# Side-chain swaps in a nanobody designed against a DUF1292 protein

The target was a DUF1292 domain-containing protein from Negativicutes, possibly a single domain of it. The site examined combined strands and neighbouring loops, with aromatic, aliphatic and charged residues.

Target sequence: MKVRYIGPNQGVDAFTSNKIYAVVGVKVPWIKIIDDSGEDYVYLINEPRLLDSEVSGKFEIVEDDENGTLKKAFDEAKKWANPN

Starting nanobody (VHH) sequence: QVQLVESGGGLVQTGDSLRLSCAASGRTSSIYDMGWFRQAPGKERELVAAISSDGSKIYYADFAKGRFTISRDNAKNMLYLRMSSLKPEDTAVYYCAAPVLVPVGGTARLYLYWGQGTQVTVSS

Modelled complex:
């Protein structure tokens, strides 16, 4: 499973604009990604940023699995962003 | 370090109510969002409900809507799940989970921390 980060660079070693990242776990509303540091960390699916960053980018699905795990997770995460 | 400890599980009957608690301790200022997950025997761990750091955003899985209420008390570092109208299919180990800020290299990152779980058993 893979996503593309779209937005401003996040920190020195978190996300680079337009770079593709491997997804190693999904627990809505959170996603576990191997970021630019080479280690796996947790981010909000619909608000990918370091917590001290004022600006968020977004993820775009590049590669999903046969069960559509990312598609389902992204659809469910929309409920988190707009409760009620 | 951060520790999450669940309590309030037990054996109850169909239709009963139960309140789960999760006590957070340690570097609790590093805790942001929190959630409840559950795992039934032979199944994967699934989201039950999640709540944002300031409580302004709440999410429920479809099976929990109308029956379960998530809440948090940041002054006491507590997370709650009030469960009502319990059914046998709600039988599971219930886990508290939170992304926790840890320093890594030149920045801070989030790790997802888990409690040990509390068993809920709903008899017919």
């Amino acid at each position: 499973m893979k996503v593309r980060y779209i937005g401003p660079n996040q920190g020195v070693d978190a996300f680079t604009s337009n770079k593709i990242y491997a997804v190693v776990g999904v627990k809505v509303p959170w996603i576990k990604i191997i970021d630019d540091s080479g280690e796996d960390y947790v981010y909000l699916i619909n608000e990918p940023r370091l917590l001290d960053s004022e600006v968020s980018g977004k993820f775009e699905i590049v590669e999903d699995d046969e069960n559509g795990t990312l598609k389902k997770a992204f659809d469910e995460a929309k409920k988190w962003a707009n409760p009620n | 370090q951060v520790q999450l400890v669940e309590s309030g599980g037990g054996l109850v009957q169909t239709g009963d109510s139960l309140r789960l608690s999760c006590a957070a301790s340690g570097r609790t200022s590093s805790i942001y969002d929190m959630g409840w997950f559950r795992q039934a025997p032979g199944k994967e761990r699934e989201l039950v409900a999640a709540i944002s750091s300031d409580g302004s955003k709440i999410y429920y899985a479809d099976f929990a809507k109308g029956r379960f209420t998530i809440s948090r008390d940041n002054a006491k570092n507590m997370l709650y799940l009030r469960m009502s109208s319990l059914k046998p299919e709600d039988t599971a180990v219930y886990y508290c989970a939170a992304p926790v800020l840890v320093p890594v290299g030149g920045t801070a990152r989030l790790y997802l921390y888990w409690g040990q779980g509390t068993q809920v058993t709903v008899s017919s």

All structures and effects described here were computed, and binding was never measured. Residues were numbered sequentially along each chain, without an antibody numbering scheme. Each mutant was made from, and compared with, the best design so far, called the template. All swaps were in the nanobody.

## 1. P99R

Pro99 lay in CDR3 of the starting design, which had no reliable pose from which to read contacts. Predicted binding was improved by arginine, and this mutant became the template. Arg99 packed against target Trp30, Val42 and Leu44 and hydrogen-bonded to the Val42 backbone. Its long stem and polar tip probably suited a greasy surface beside exposed backbone.

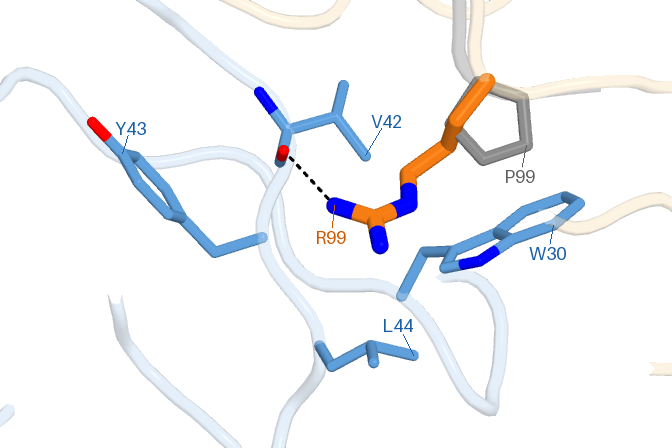
P99R near target Trp30, Val42 and Leu44, with the old side chain gray, the new one orange and target residues blue. The close-ups each come from a single predicted structure, whose polar contacts are dashed; the text goes by what most predictions agree on, which may be fewer bonds.

## 2. R99Y

Tyrosine replaced the arginine that lay against target Trp30, Val42 and Leu44. The mutant ranked far lower and lost its defined pose. A rigid ring presumably could not reproduce arginine's combination of flexible packing and backbone hydrogen bonding.

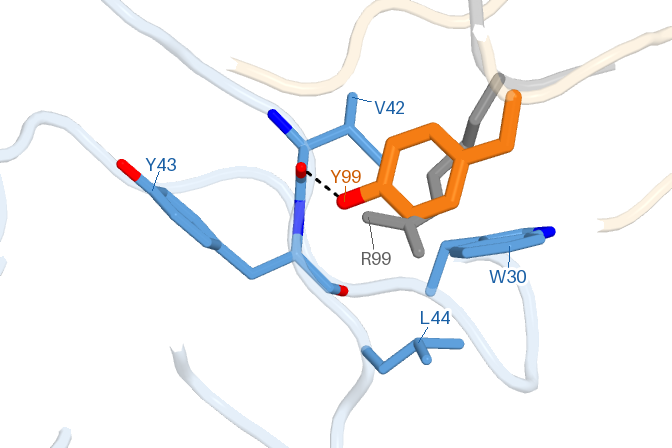
R99Y beside target Trp30, Val42 and Leu44.

## 3. I51L/S56Y/K57N

In CDR2, Lys57 rested on target Trp80, while Ile51 and Ser56 only grazed target Trp80 and Pro83, respectively. The modelled interface deteriorated sharply, leaving no reliable pose. Shortening residue 57 may have removed useful packing, but its effect was not isolated.

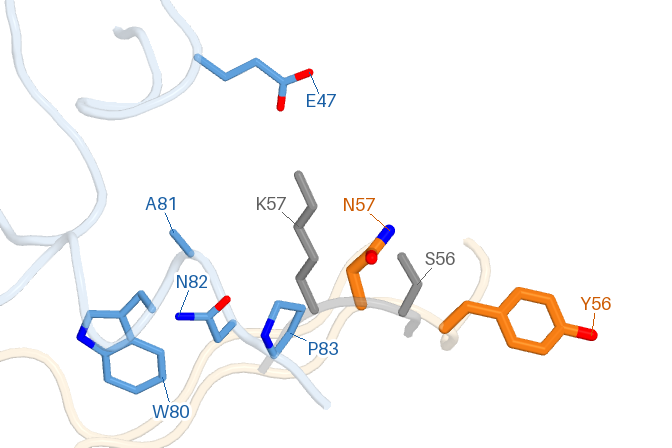
K57N and S56Y near target Trp80, Asn82 and Pro83.

## 4. G35S/I58L/A97I

Ala97 in CDR3 packed on target Trp30, which Gly35 in CDR1 brushed. Ile58 in CDR2 made marginal contact with target Trp80 and Pro83. Predicted binding was reduced, and the pose became uncertain. Larger residues at 35 and 97 may have crowded Trp30.

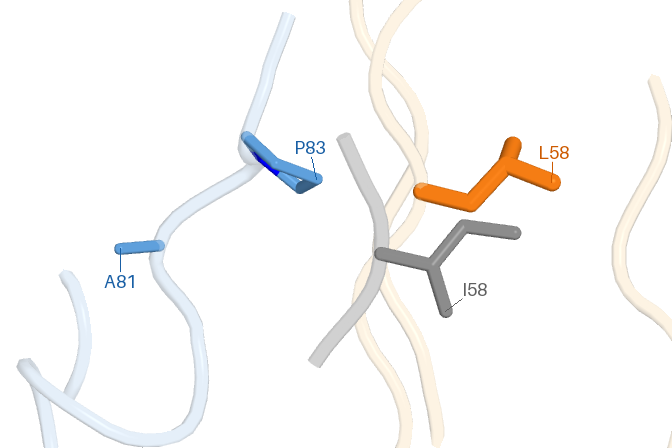
I58L beside target Ala81 and Pro83.

## 5. M34F/L110Y/L112M

Leu110 in CDR3 formed a backbone-to-backbone hydrogen bond with target Val42 and packed on target Leu51. Target Trp30 was contacted by Leu112 and, faintly, by Met34 of CDR1. This mutant ranked lower and had no dependable pose. All three replacements were hydrophobic or aromatic, suggesting that shape mattered as well.

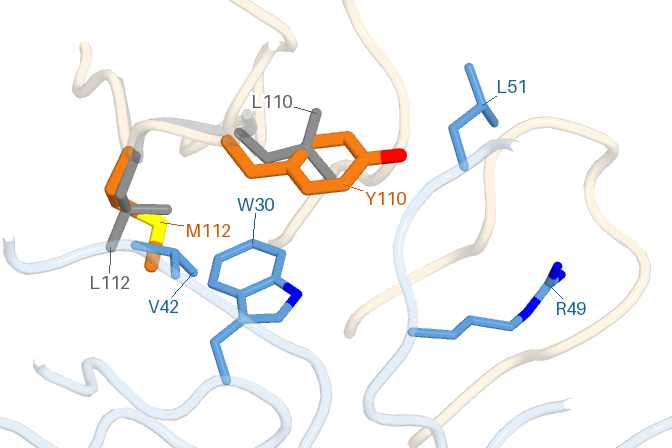
L110Y and L112M near target Trp30, Val42 and Leu51.

## 6. D33I/V102I/Y111E

Asp33 in CDR1 packed against and hydrogen-bonded to target Trp30. In CDR3, Tyr111 lay on target Tyr41, and Val102 had no persistent contact. Together the swaps were predicted to diminish binding greatly, and no clear pose emerged. Isoleucine could not keep the Asp33 hydrogen bond, and glutamate may have been repelled by target Asp40.

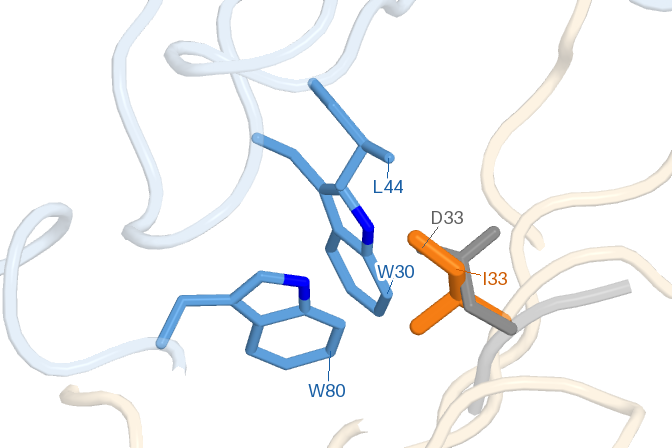
D33I, overlaid on the template's pose, near target Trp30, Leu44 and Trp80.

## 7. R109K

Arg109 in CDR3 formed salt bridges with target Asp13 and Asp35 and hydrogen bonds to Tyr43 and the Asp13 backbone. It also packed on target Asp13, Ala14, Tyr41 and Leu50. The modelled interface improved with lysine, which was carried forward. Lys109 kept everything except the Tyr43 bond, so the contacts did not explain the gain. Its smaller charged tip may have fitted this acidic patch more easily.

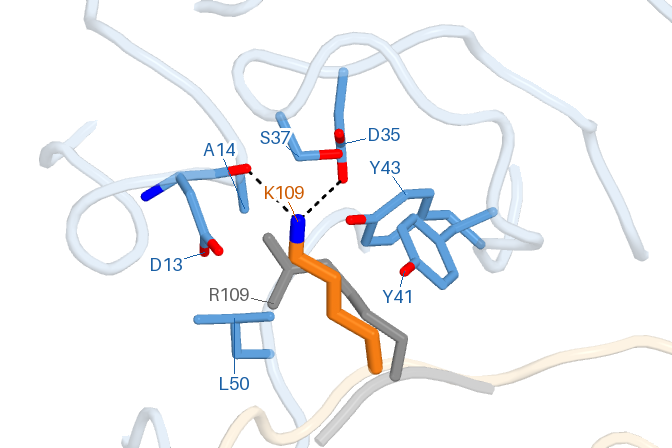
R109K among target Asp13, Asp35, Tyr41, Tyr43 and Leu50.

## 8. Y59V/K109S/L112S

Tyr59 in CDR2 packed on target Val28, Lys79 and Trp80 and hydrogen-bonded to Glu76. Lys109 paired with target Asp13 and Asp35, and Leu112 covered target Trp30 and Val42. Predicted binding was greatly reduced, with no settled pose. Serine could supply neither the charge at 109 nor the hydrophobic bulk at 112, and either loss may have contributed.

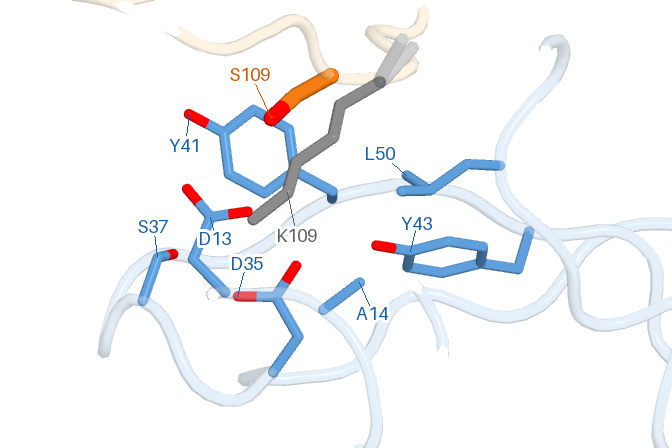
K109S, overlaid on the template's pose, near target Asp13, Asp35 and Tyr41.

## 9. M34Y

Met34 in CDR1 had only fleeting contact with target Trp30. With tyrosine there, the design ranked far lower and could not be placed reliably. So slight a contact did not account for this. Because this position usually faces the nanobody core, a bulky ring may have distorted the loops.

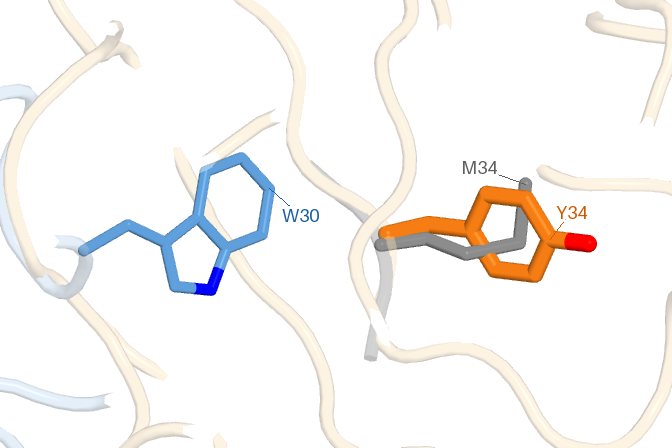
M34Y, overlaid on the template's pose, near target Trp30.

## 10. L112F

Leu112 in CDR3 sat against target Trp30 and Val42. Phenylalanine was predicted to diminish binding. The ring reached both residues, but nanobody Ala97 lost its packing on Trp30, as did Tyr111 on target Tyr41. The extra bulk probably displaced these neighbours.

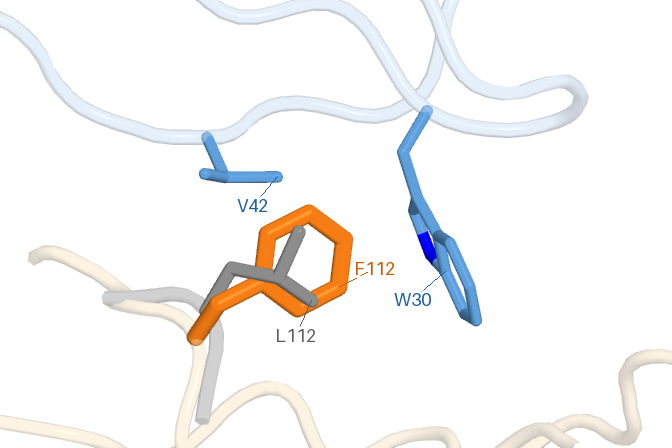
L112F beside target Trp30 and Val42.

## 11. A50F/I51L/Y59I

In CDR2, Ala50 packed on target Pro29 and Trp80, and Ile51 skimmed Trp80. Tyr59 contacted target Val28, Glu76, Lys79 and Trp80. The modelled interface deteriorated severely, and no convincing pose remained. Phenylalanine may have overfilled the space at 50, although the accompanying swaps could also have been responsible.

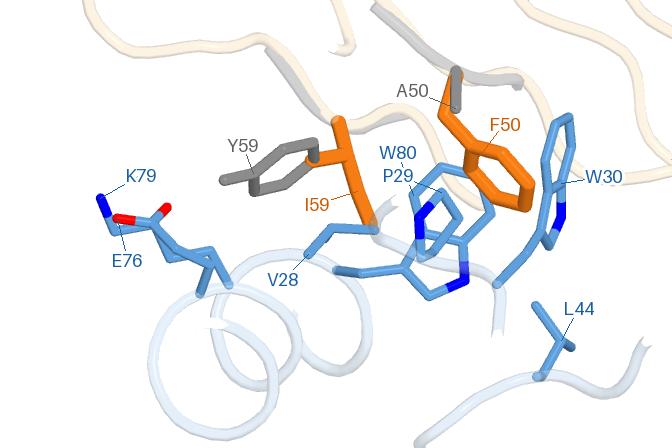
Y59I and A50F, overlaid on the template's pose, near target Val28, Pro29, Glu76 and Trp80.

## 12. Y59D/A108Y/Y111K

Tyr59 in CDR2 still spanned target Val28, Glu76, Lys79 and Trp80. In CDR3, Ala108 packed on target Leu51 and Tyr111 on target Tyr41. The combination was predicted to boost binding greatly and became the template.

Lys111 kept the Tyr41 packing and added a salt bridge to target Asp40 and a hydrogen bond to its backbone. Asp59 lay against target Trp80 and Ala81, while Tyr108 only brushed target Leu50 and Leu51. In the framework, Arg45 gained packing on target Lys27, and Leu47 and Ala61 on Trp80. Leu47 left target Val28, and Asp33 lost its bond and packing with target Trp30. The new charge pair was a plausible contributor, but the swaps came together and the interface shifted broadly.

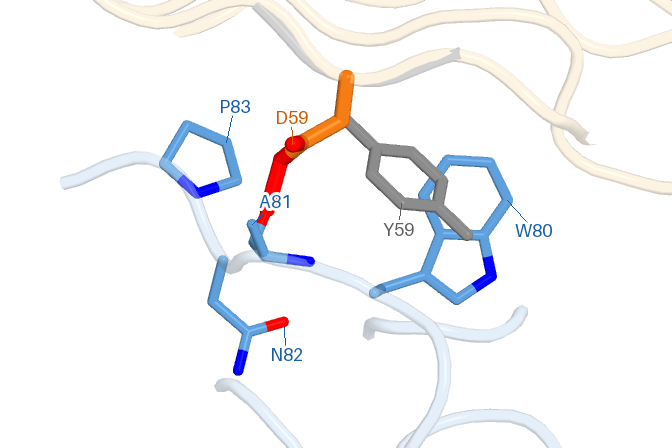
Y59D, with the old binder overlaid on the new pose, near target Trp80, Ala81 and Pro83.

## 13. D33S/M34Q/T107H

In CDR1, Asp33 now only grazed target Trp30 and Pro83, and Met34 made no lasting contact. Thr107 in CDR3 hydrogen-bonded to target Asp52. This mutant ranked higher and replaced the template.

His107 hydrogen-bonded to target Asp13 and packed on Leu50. Ser33 packed on target Asn84, to which nanobody Lys57 and Asp59 gained hydrogen bonds, while Gln34 had no steady contact. Either the histidine or the firmer hold on the target's C-terminus could have helped.

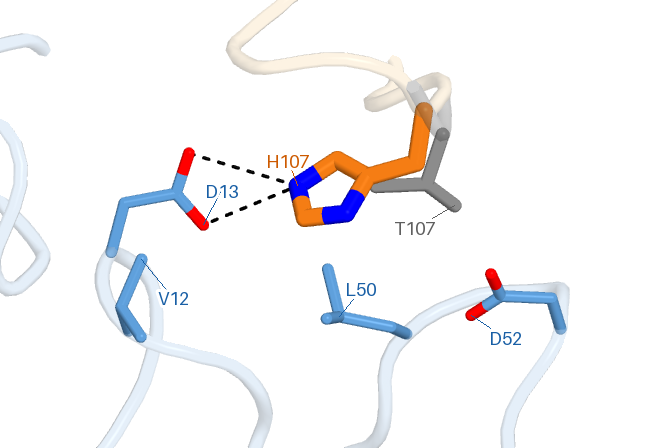
T107H near target Asp13, Leu50 and Asp52.

## 14. L110R

Leu110 in CDR3 paired its backbone with target Val42 and laid its side chain on target Leu51. Arginine sharply reduced predicted binding and left the pose unresolved. A long, charged side chain probably suited this hydrophobic spot poorly and may have unsettled the backbone pairing.

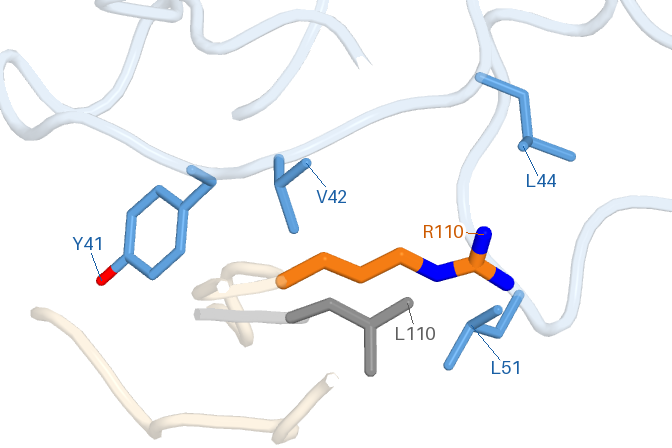
L110R, overlaid on the template's pose, near target Val42, Leu44 and Leu51.

## 15. S52H/V104M/H107E

Ser52 in CDR2 lightly touched target Asn84. In CDR3, Val104 packed on target Tyr41, and His107 engaged target Asp13 and Leu50. The mutant ranked much lower, without a trustworthy pose. Repulsion between Glu107 and Asp13 was a plausible cause, though it was not tested alone.

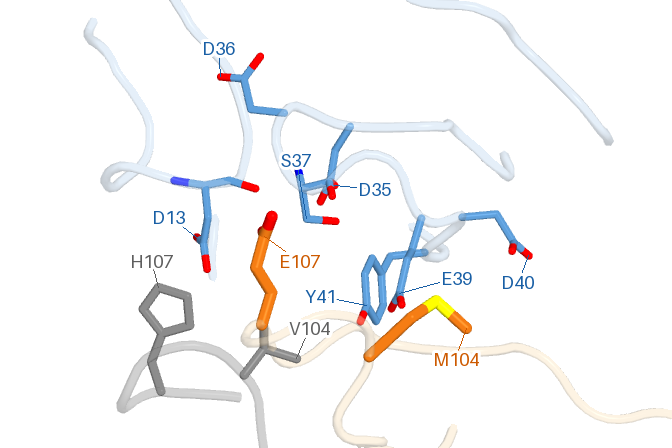
H107E and V104M, overlaid on the template's pose, near target Asp13, Asp35 and Tyr41.

## 16. K111N

Lys111 in CDR3 held target Asp40 through a salt bridge and a bond to its backbone, and packed on target Tyr41. With asparagine, the modelled interface deteriorated greatly. Asn111 made only glancing contact with target Lys32, Asp40 and Val42. Nanobody Tyr108 gained packing on target Leu51, but Phe37, Leu47 and Lys57 lost interactions with target Lys27, Pro29 and Asn84, respectively. Short, neutral asparagine apparently offered neither lysine's charge nor the packing that both lysine and tyrosine had provided.

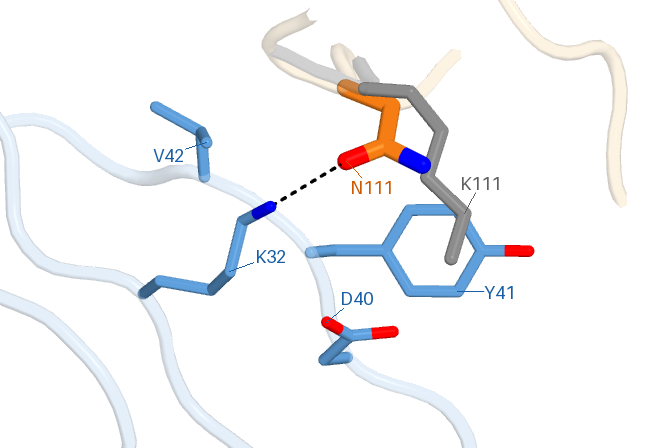
K111N near target Lys32, Asp40, Tyr41 and Val42.

## The best design and the target's preferences

Mutant 13 was the best overall, carrying D33S/M34Q/Y59D/P99R/T107H/A108Y/R109K/Y111K. It ranked far higher than the start and had a confidently predicted interface.

Final sequence: QVQLVESGGGLVQTGDSLRLSCAASGRTSSIYSQGWFRQAPGKERELVAAISSDGSKIDYADFAKGRFTISRDNAKNMLYLRMSSLKPEDTAVYYCAARVLVPVGGHYKLKLYWGQGTQVTVSS

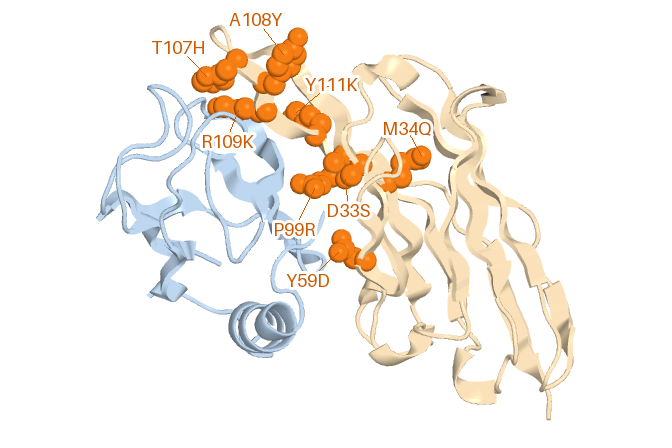
The final complex, with the target pale blue, the nanobody pale orange and side chains differing from the start as orange spheres.

The predictions favored a CDR3 that paired its backbone with target Val42 and alternated charged and hydrophobic side chains. Lys109 faced target Asp13 and Asp35, Leu110 covered Leu51, Lys111 met Asp40 and Tyr41, and Leu112 fitted against Trp30 and Val42. Arginine was preferred at 99, where it finally packed on target Trp30 and Val42 and bonded to the Asn84 backbone.

Supporting choices, never tested singly, included small Ala97 against target Trp30, His107 beside target Asp13, and polar Lys57 and Asp59 at the target's C-terminus. Framework Phe37, Arg45, Leu47, Ala61 and Trp114 together covered target Lys27, Pro29, Trp30 and Trp80.

Single swaps argued against tyrosine at 34 or 99, arginine at 110, asparagine at 111 and phenylalanine at 112. Less certainly, the predictions disfavored acidic residues at 107 or 111, near the target's aspartates, and added bulk at 50 or 97, beside its tryptophans.